Engineer: The target is a PEGA domain-containing protein from Halomonas: MDQYLKVVFPTRRLVWIDGVAAAWTNRVFQVETGHHIVTLGPSMKNFEPDHFDLHVTGTLPTAPLIIEFTRRDTDA

The starting nanobody, numbered sequentially rather than by an antibody scheme, is: QVQLVESGGGLVQSGDSLRLSCTASGRTSIIVSMGWYRQAPGKRRELVADIFNVGIKSYADSVKGRFTISRDNTKDTVYLQMNSLKPEDTAVYYCNAGDRTGLVEYWGKGTQVTVSS

Backbone model:
């Protein structure tokens, strides 16, 4: 069953879903129902959190699950 | 380098269908996504639909249920099937491709779609 996800970030970045480059930030896209690991890495790790471990269910095209990565500008 | 060539645009009436094609050539192995944007006069270019190599698709809200993006077996050609066209769909439609770094994108020259009432 298809679900709908939107990953928010200040710029366009590749979204990695379950280890593969599969979407762009800031747009609604479809994924399968269930568990997904979502990140903007492996490259240019200027974002946090490092990843999301999500249970994606019960979403609609007009009401997607929205997750947000924040930009990290400061060196740790 | 990657080059993108669109085809299939034209003038149609409200309710009609069109199918756009975009073929990539050159270093196509670096591409991870292909898709369609459109720009109407006086408006910003907006996403219409895209598809990733793994088959994940996304659509603008305004076209969901009417437009379908697909790709041929070679993954070098992407199609946009546009059904139930409305005058609001009138725009230049541009093919876009993103590379595997996520930092580089390629654009076609665009194809005009005009939907009269």
């Amino acid at each position: 069953m298809d679900q709908y996800l939107k990953v928010v970030f200040p710029t366009r970045r590749l979204v990695w879903i379950d280890g593969v480059a599969a979407a762009w930030t800031n747009r609604v896209f479809q994924v399968e129902t269930g568990h997904h690991i979502v990140t903007l890495g492996p490259s240019m790790k200027n974002f946090e959190p490092d990843h999301f471990d999500l249970h994606v269910t019960g979403t609609l095209p007009t009401a997607p699950l929205i997750i947000e990565f924040t930009r990290r500008d400061t060196d740790a | 380098q990657v080059q993108l060539v669109e085809s299939g645009g034209g003038l149609v009436q409200s309710g009609d269908s069109l199918r756009l094609s975009c073929t990539a050539s050159g270093r196509t192995s670096i591409i991870v996504s292909m898709g369609w944007y459109r720009q109407a006069p006086g408006k910003r270019r907006e996403l219409v639909a895209d598809i990733f190599n793994v088959g994940i698709k996304s659509y603008a809200d305004s076209v969901k249920g009417r437009f379908t993006i697909s790709r041929d077996n070679t993954k070098d050609t992407v199609y946009l099937q546009m059904n139930s066209l409305k005058p609001e769909d009138t725009a230049v439609y541009y093919c876009n491709a993103g590379d595997r770094t996520g930092l580089v994108e390629y654009w076609g020259k665009g194809t005009q779609v005009t939907v009269s009432s």

Analyst: All structures and binding outcomes discussed here are computed predictions, not measurements.

Engineer: What does the first step, E105I in the binder's CDR3, do?

Analyst: It comes out behind the starting design in the prediction. An acidic side chain becomes hydrophobic, but neither version has a reliable pose on the target, so contacts cannot explain the loss.

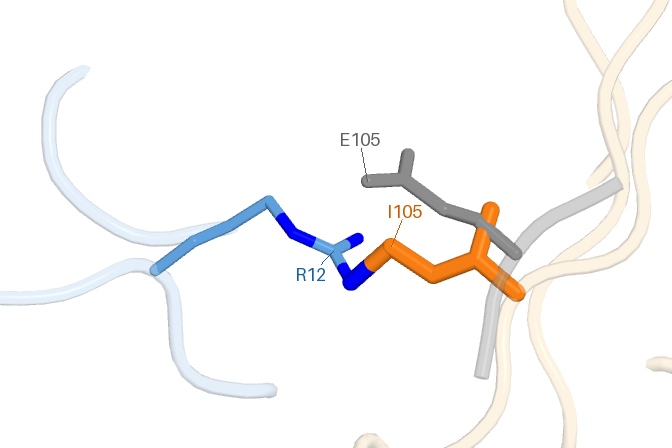
E105I is shown near target R12, with the old side chain gray, the new one orange and target residues blue. Here and below, any dashes link polar atoms that lie close in one sampled model; the text counts only contacts that most of the models share.

Engineer: What about I56P in CDR2, with G102L and L103Y in CDR3?

Analyst: Together they are predicted to impair binding. Adding proline and removing glycine both restrict the backbone, though with the pose still uncertain, that is only a possible cause.

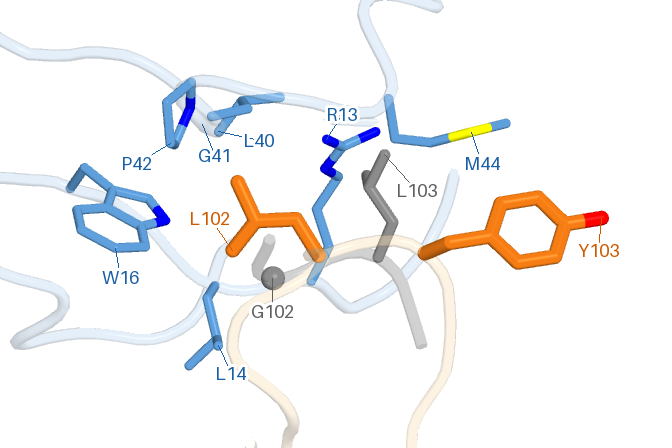
G102L and L103Y are shown with the old binder overlaid on the new pose, near target residues including L14, W16 and M44.

Engineer: And S33T in CDR1 with D50E in CDR2?

Analyst: Predicted binding is essentially unchanged. Each side chain gains a carbon and keeps its functional group, and no dependable pose emerges. The starting design remains the current lead.

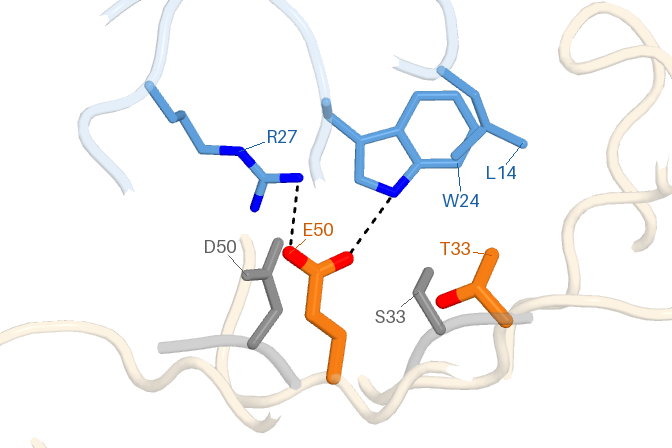
S33T and D50E appear with target L14, W24 and R27.

Engineer: How do D99Y and R100L in CDR3 fare?

Analyst: The pair falls behind in the prediction. Two charges give way to an aromatic ring and an aliphatic chain, but there is no trustworthy interface to interpret.

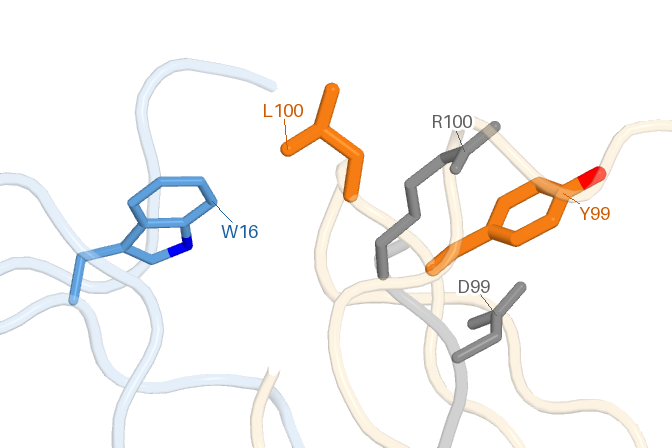
D99Y and R100L are drawn with target W16.

Engineer: What happens with S58I in CDR2, plus N96Y and E105Y in CDR3?

Analyst: This step is also predicted to impair binding. All three side chains become bulkier and less polar, and the binder's placement stays unresolved.

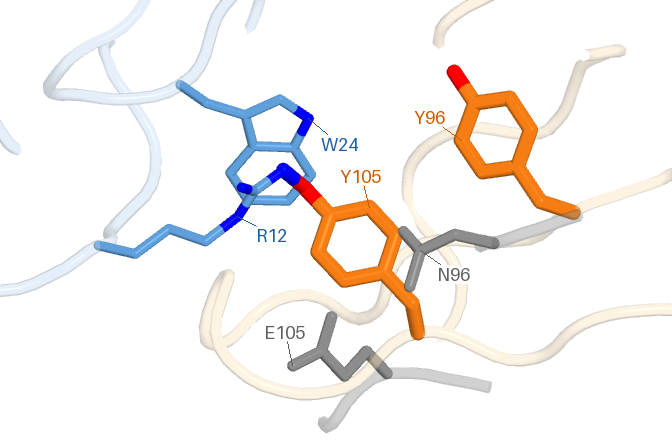
N96Y and E105Y appear with target R12 and W24.

Engineer: And D99G alone?

Analyst: It comes out behind in the prediction. Glycine removes a charge and may loosen CDR3, but no reliable contacts support an explanation. None of the substitutions so far is kept.

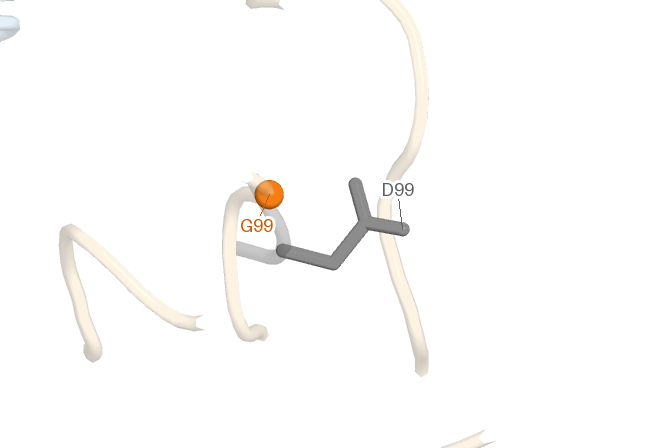
D99G is shown with no target residue close enough to draw.

Engineer: What do I56T and S58A in CDR2 do?

Analyst: They are predicted to improve binding, and this design becomes the current lead. The binder now has a well-defined pose. Its T56 hydrogen-bonds to the backbone of target A22 and rests against F29, both strand residues, while its A58 sits against R27 in a target loop. Threonine plausibly suits this spot because it offers a hydroxyl to the backbone and a methyl group for packing, although this step cannot divide the credit between the substitutions.

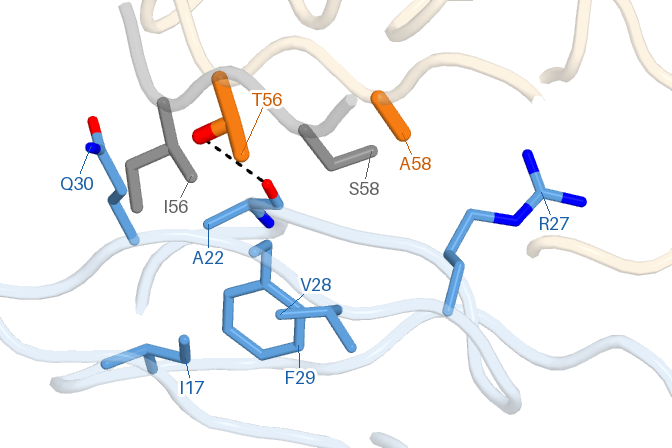
I56T and S58A are shown among target residues including A22, R27 and F29.

Engineer: From there, what about F52V in CDR2, with G98K and R100K in CDR3?

Analyst: That comes out far behind in the prediction. In the current lead, binder F52 lies across target L14, A21, A22, A23 and W24. Binder G98 grazes W24, and R100 brushes target L14 and W16. After the substitutions, the pose is no longer reliable. Valine is probably too small to cover that hydrophobic patch, but either lysine could contribute too.

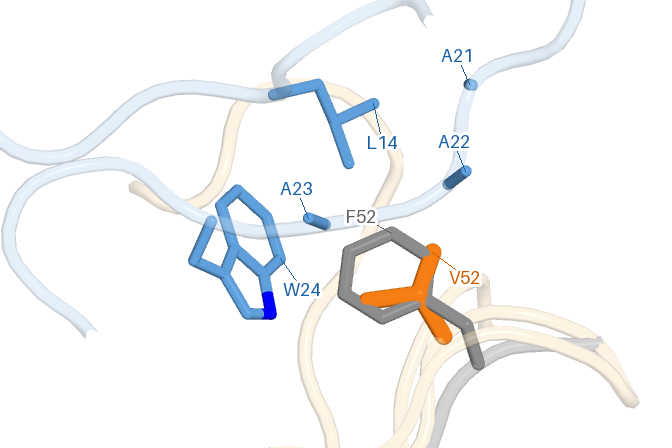
F52V is drawn with target L14, A21, A22, A23 and W24.

Engineer: How does V32P in CDR1 compare with the current lead?

Analyst: It is predicted to impair binding. Valine and proline both sit against target L14, so the contacts do not explain the difference. Proline may constrain the loop unfavorably.

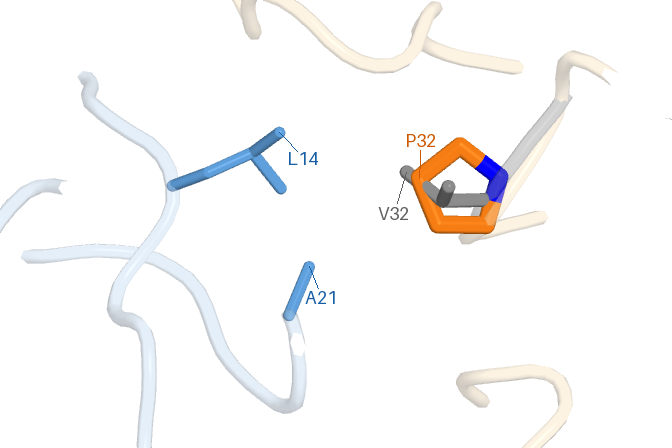
V32P appears beside target L14 and A21.

Engineer: And V32I at the same position?

Analyst: It comes out far ahead in the prediction and is carried forward. Valine packed against target L14, whereas isoleucine only skims L14, A21 and W24. Elsewhere, binder K57 gains a backbone-to-backbone hydrogen bond with target Q30, binder A58 meets target F29, and framework K64 meets target P61. Binder L103 loses its contact with target M44. The light local contacts hardly account for so large a gain, so the extra carbon may act by shifting how the whole binder sits.

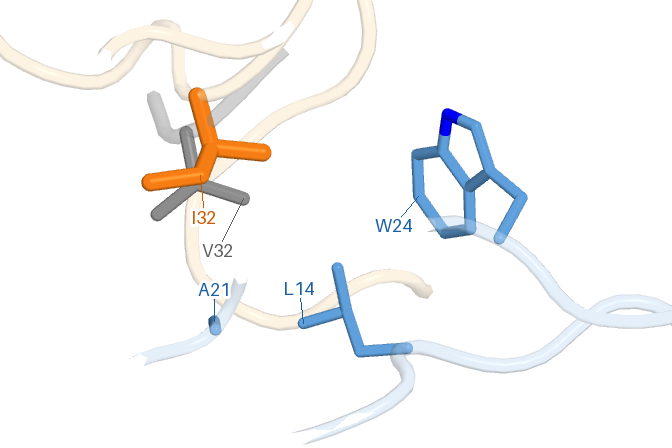
V32I is shown with target L14, A21 and W24.

Engineer: What follows from F52I with E105D?

Analyst: They are predicted to impair binding severely. Beforehand, binder F52 covers the patch from target L14 to W24, and binder E105 lies against target R12 and forms a salt bridge with it. Afterward, the binder cannot be placed with confidence. Isoleucine lacks the broad ring, and aspartate keeps the charge but has less reach. Either change could be responsible.

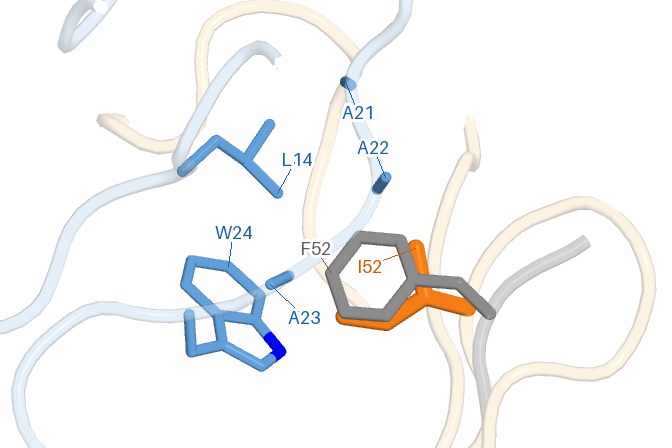
F52I appears with target L14, A21, A22, A23 and W24.

Engineer: What about G98N in CDR3?

Analyst: The prediction puts it behind the current lead. Glycine only grazed target W24, while asparagine packs against it and hydrogen-bonds to target R12. However, binder S33 loses its hydrogen bond and packing with W24, and binder A58 loses its packing against target R27. The added side chain seems to disturb contacts worth more than those it makes.

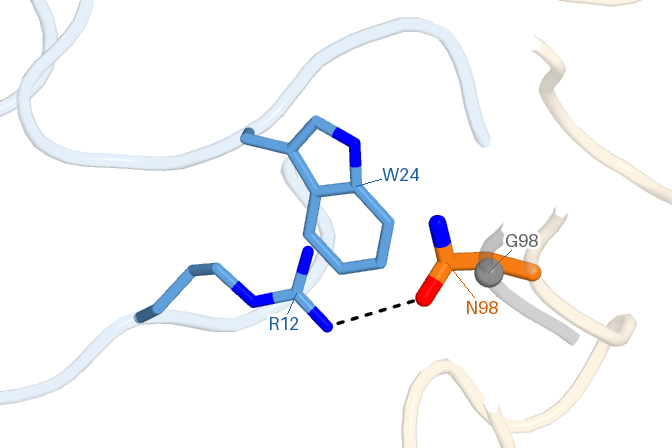
G98N is drawn with target R12 and W24.

Engineer: How about K57I and Y59L in CDR2, with R100V in CDR3?

Analyst: This step comes out ahead in the prediction, and all three substitutions join the current lead. The contacts stay the same and do not explain the gain. Binder position 57 keeps its backbone hydrogen bond with target Q30, which needs no lysine side chain. Positions 59 and 100 still only brush target V28 and L14, respectively. Removing two positive charges might matter, but no substitution is isolated here.

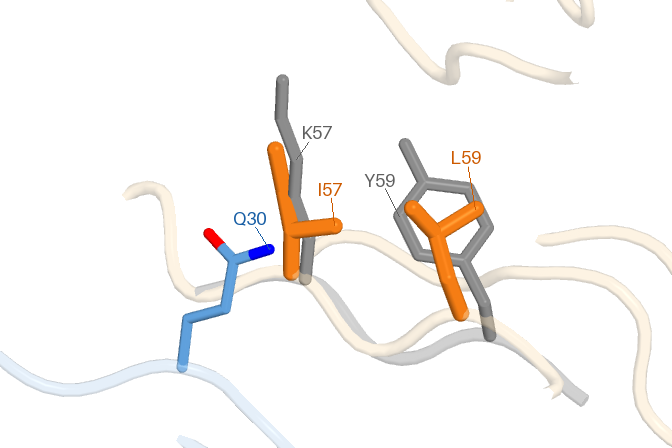
K57I and Y59L appear with target Q30.

Engineer: What if L59A then shortens that new leucine?

Analyst: The two designs are about level in the prediction, so L59 stays. Both residues make only glancing contact with target V28, which suggests that leucine's extra bulk contributes little.

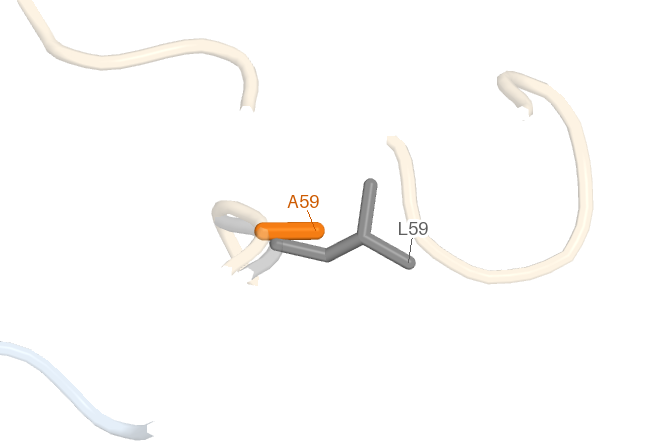
L59A is shown with no target residue near enough to include.

Engineer: What does T56V do?

Analyst: It is predicted to impair binding. Valine has nearly threonine's shape and preserves the packing against target A22 and F29, but it loses the hydrogen bond to the A22 backbone. A new contact between binder V54 and target V20 does not compensate. This single substitution points to the hydroxyl as the useful feature.

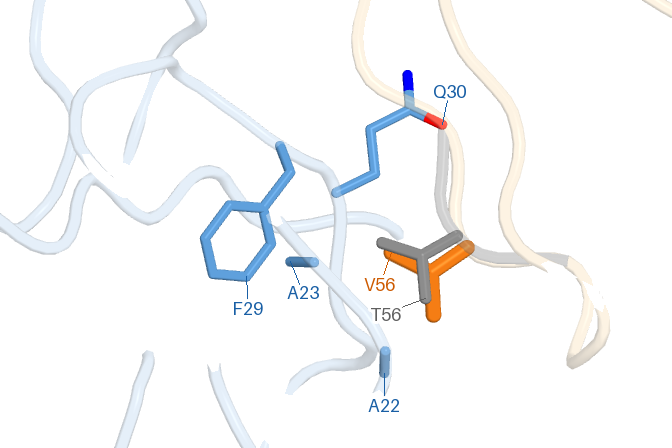
T56V is drawn with target A22, A23, F29 and Q30.

Engineer: And V54S with T56I, both in CDR2?

Analyst: The pair lands far behind in the prediction. Binder V54 packed against target A22, which serine scarcely reaches. Isoleucine at 56 keeps contact with target F29 but loses both the packing and the hydrogen bond at A22. Loosening both holds on A22 is a plausible cause, though their shares are unknown.

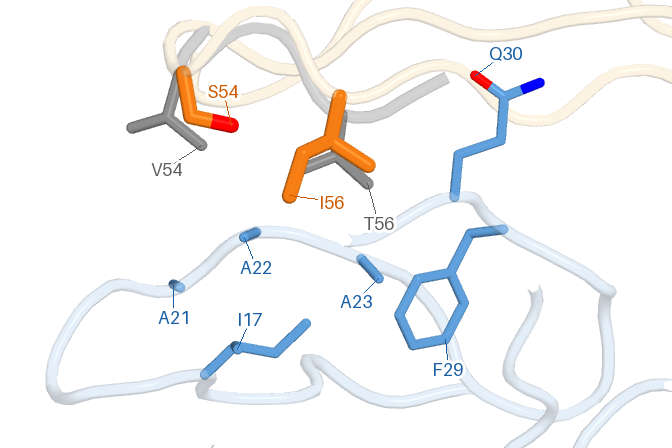
V54S and T56I appear among target residues including A21, A22, A23 and F29.

Engineer: Which design is best overall?

Analyst: The one carrying V32I, I56T, K57I, S58A, Y59L and R100V. It comes out far ahead of the start in the prediction, with a confidently modelled interface.

Its sequence is: QVQLVESGGGLVQSGDSLRLSCTASGRTSIIISMGWYRQAPGKRRELVADIFNVGTIALADSVKGRFTISRDNTKDTVYLQMNSLKPEDTAVYYCNAGDVTGLVEYWGKGTQVTVSS

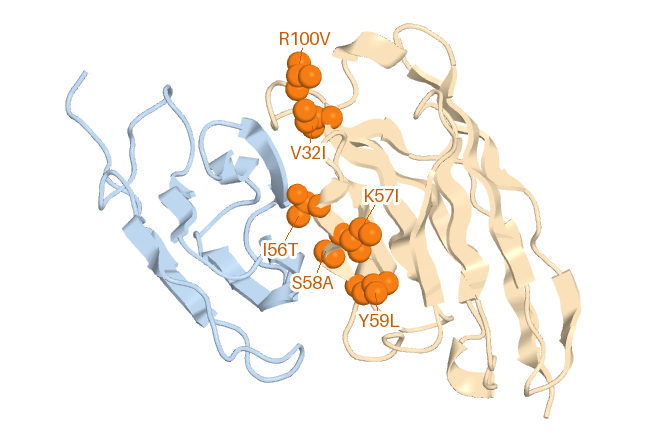
The final complex shows the target in pale blue and the binder in pale orange, with side chains that differ from the start as orange spheres.

Engineer: So what does this target want from a binder?

Analyst: The predictions favor a CDR2 fitted against the target's strands. That means an aromatic F52 over the hydrophobic patch around target L14 and W24, a nonpolar V54 against A22, and T56 offering a hydroxyl to the A22 backbone. The binder's backbone at 57 pairs with target Q30, and a small A58 fits against target R27 and F29. In CDR1, isoleucine is favored at 32, where it ends up against target W24 alongside the hydrogen-bonding S33. The evidence is most direct for I32 and T56, since the support for positions 52, 54 and 58 comes from combined substitutions.

Polar partners meet the target's loop arginines. R27 takes a salt bridge from binder D50, plus a hydrogen bond from Y37 and packing from L47 in the framework. R12 takes a salt bridge from binder E105 and a hydrogen bond from the G102 backbone.

Binder position 59 appears tolerant. The predictions disfavor proline at 32, purely hydrophobic residues at 56, and the combinations that replace F52 or E105. They also favor leaving glycine at 98, where new contacts can come at the expense of existing ones.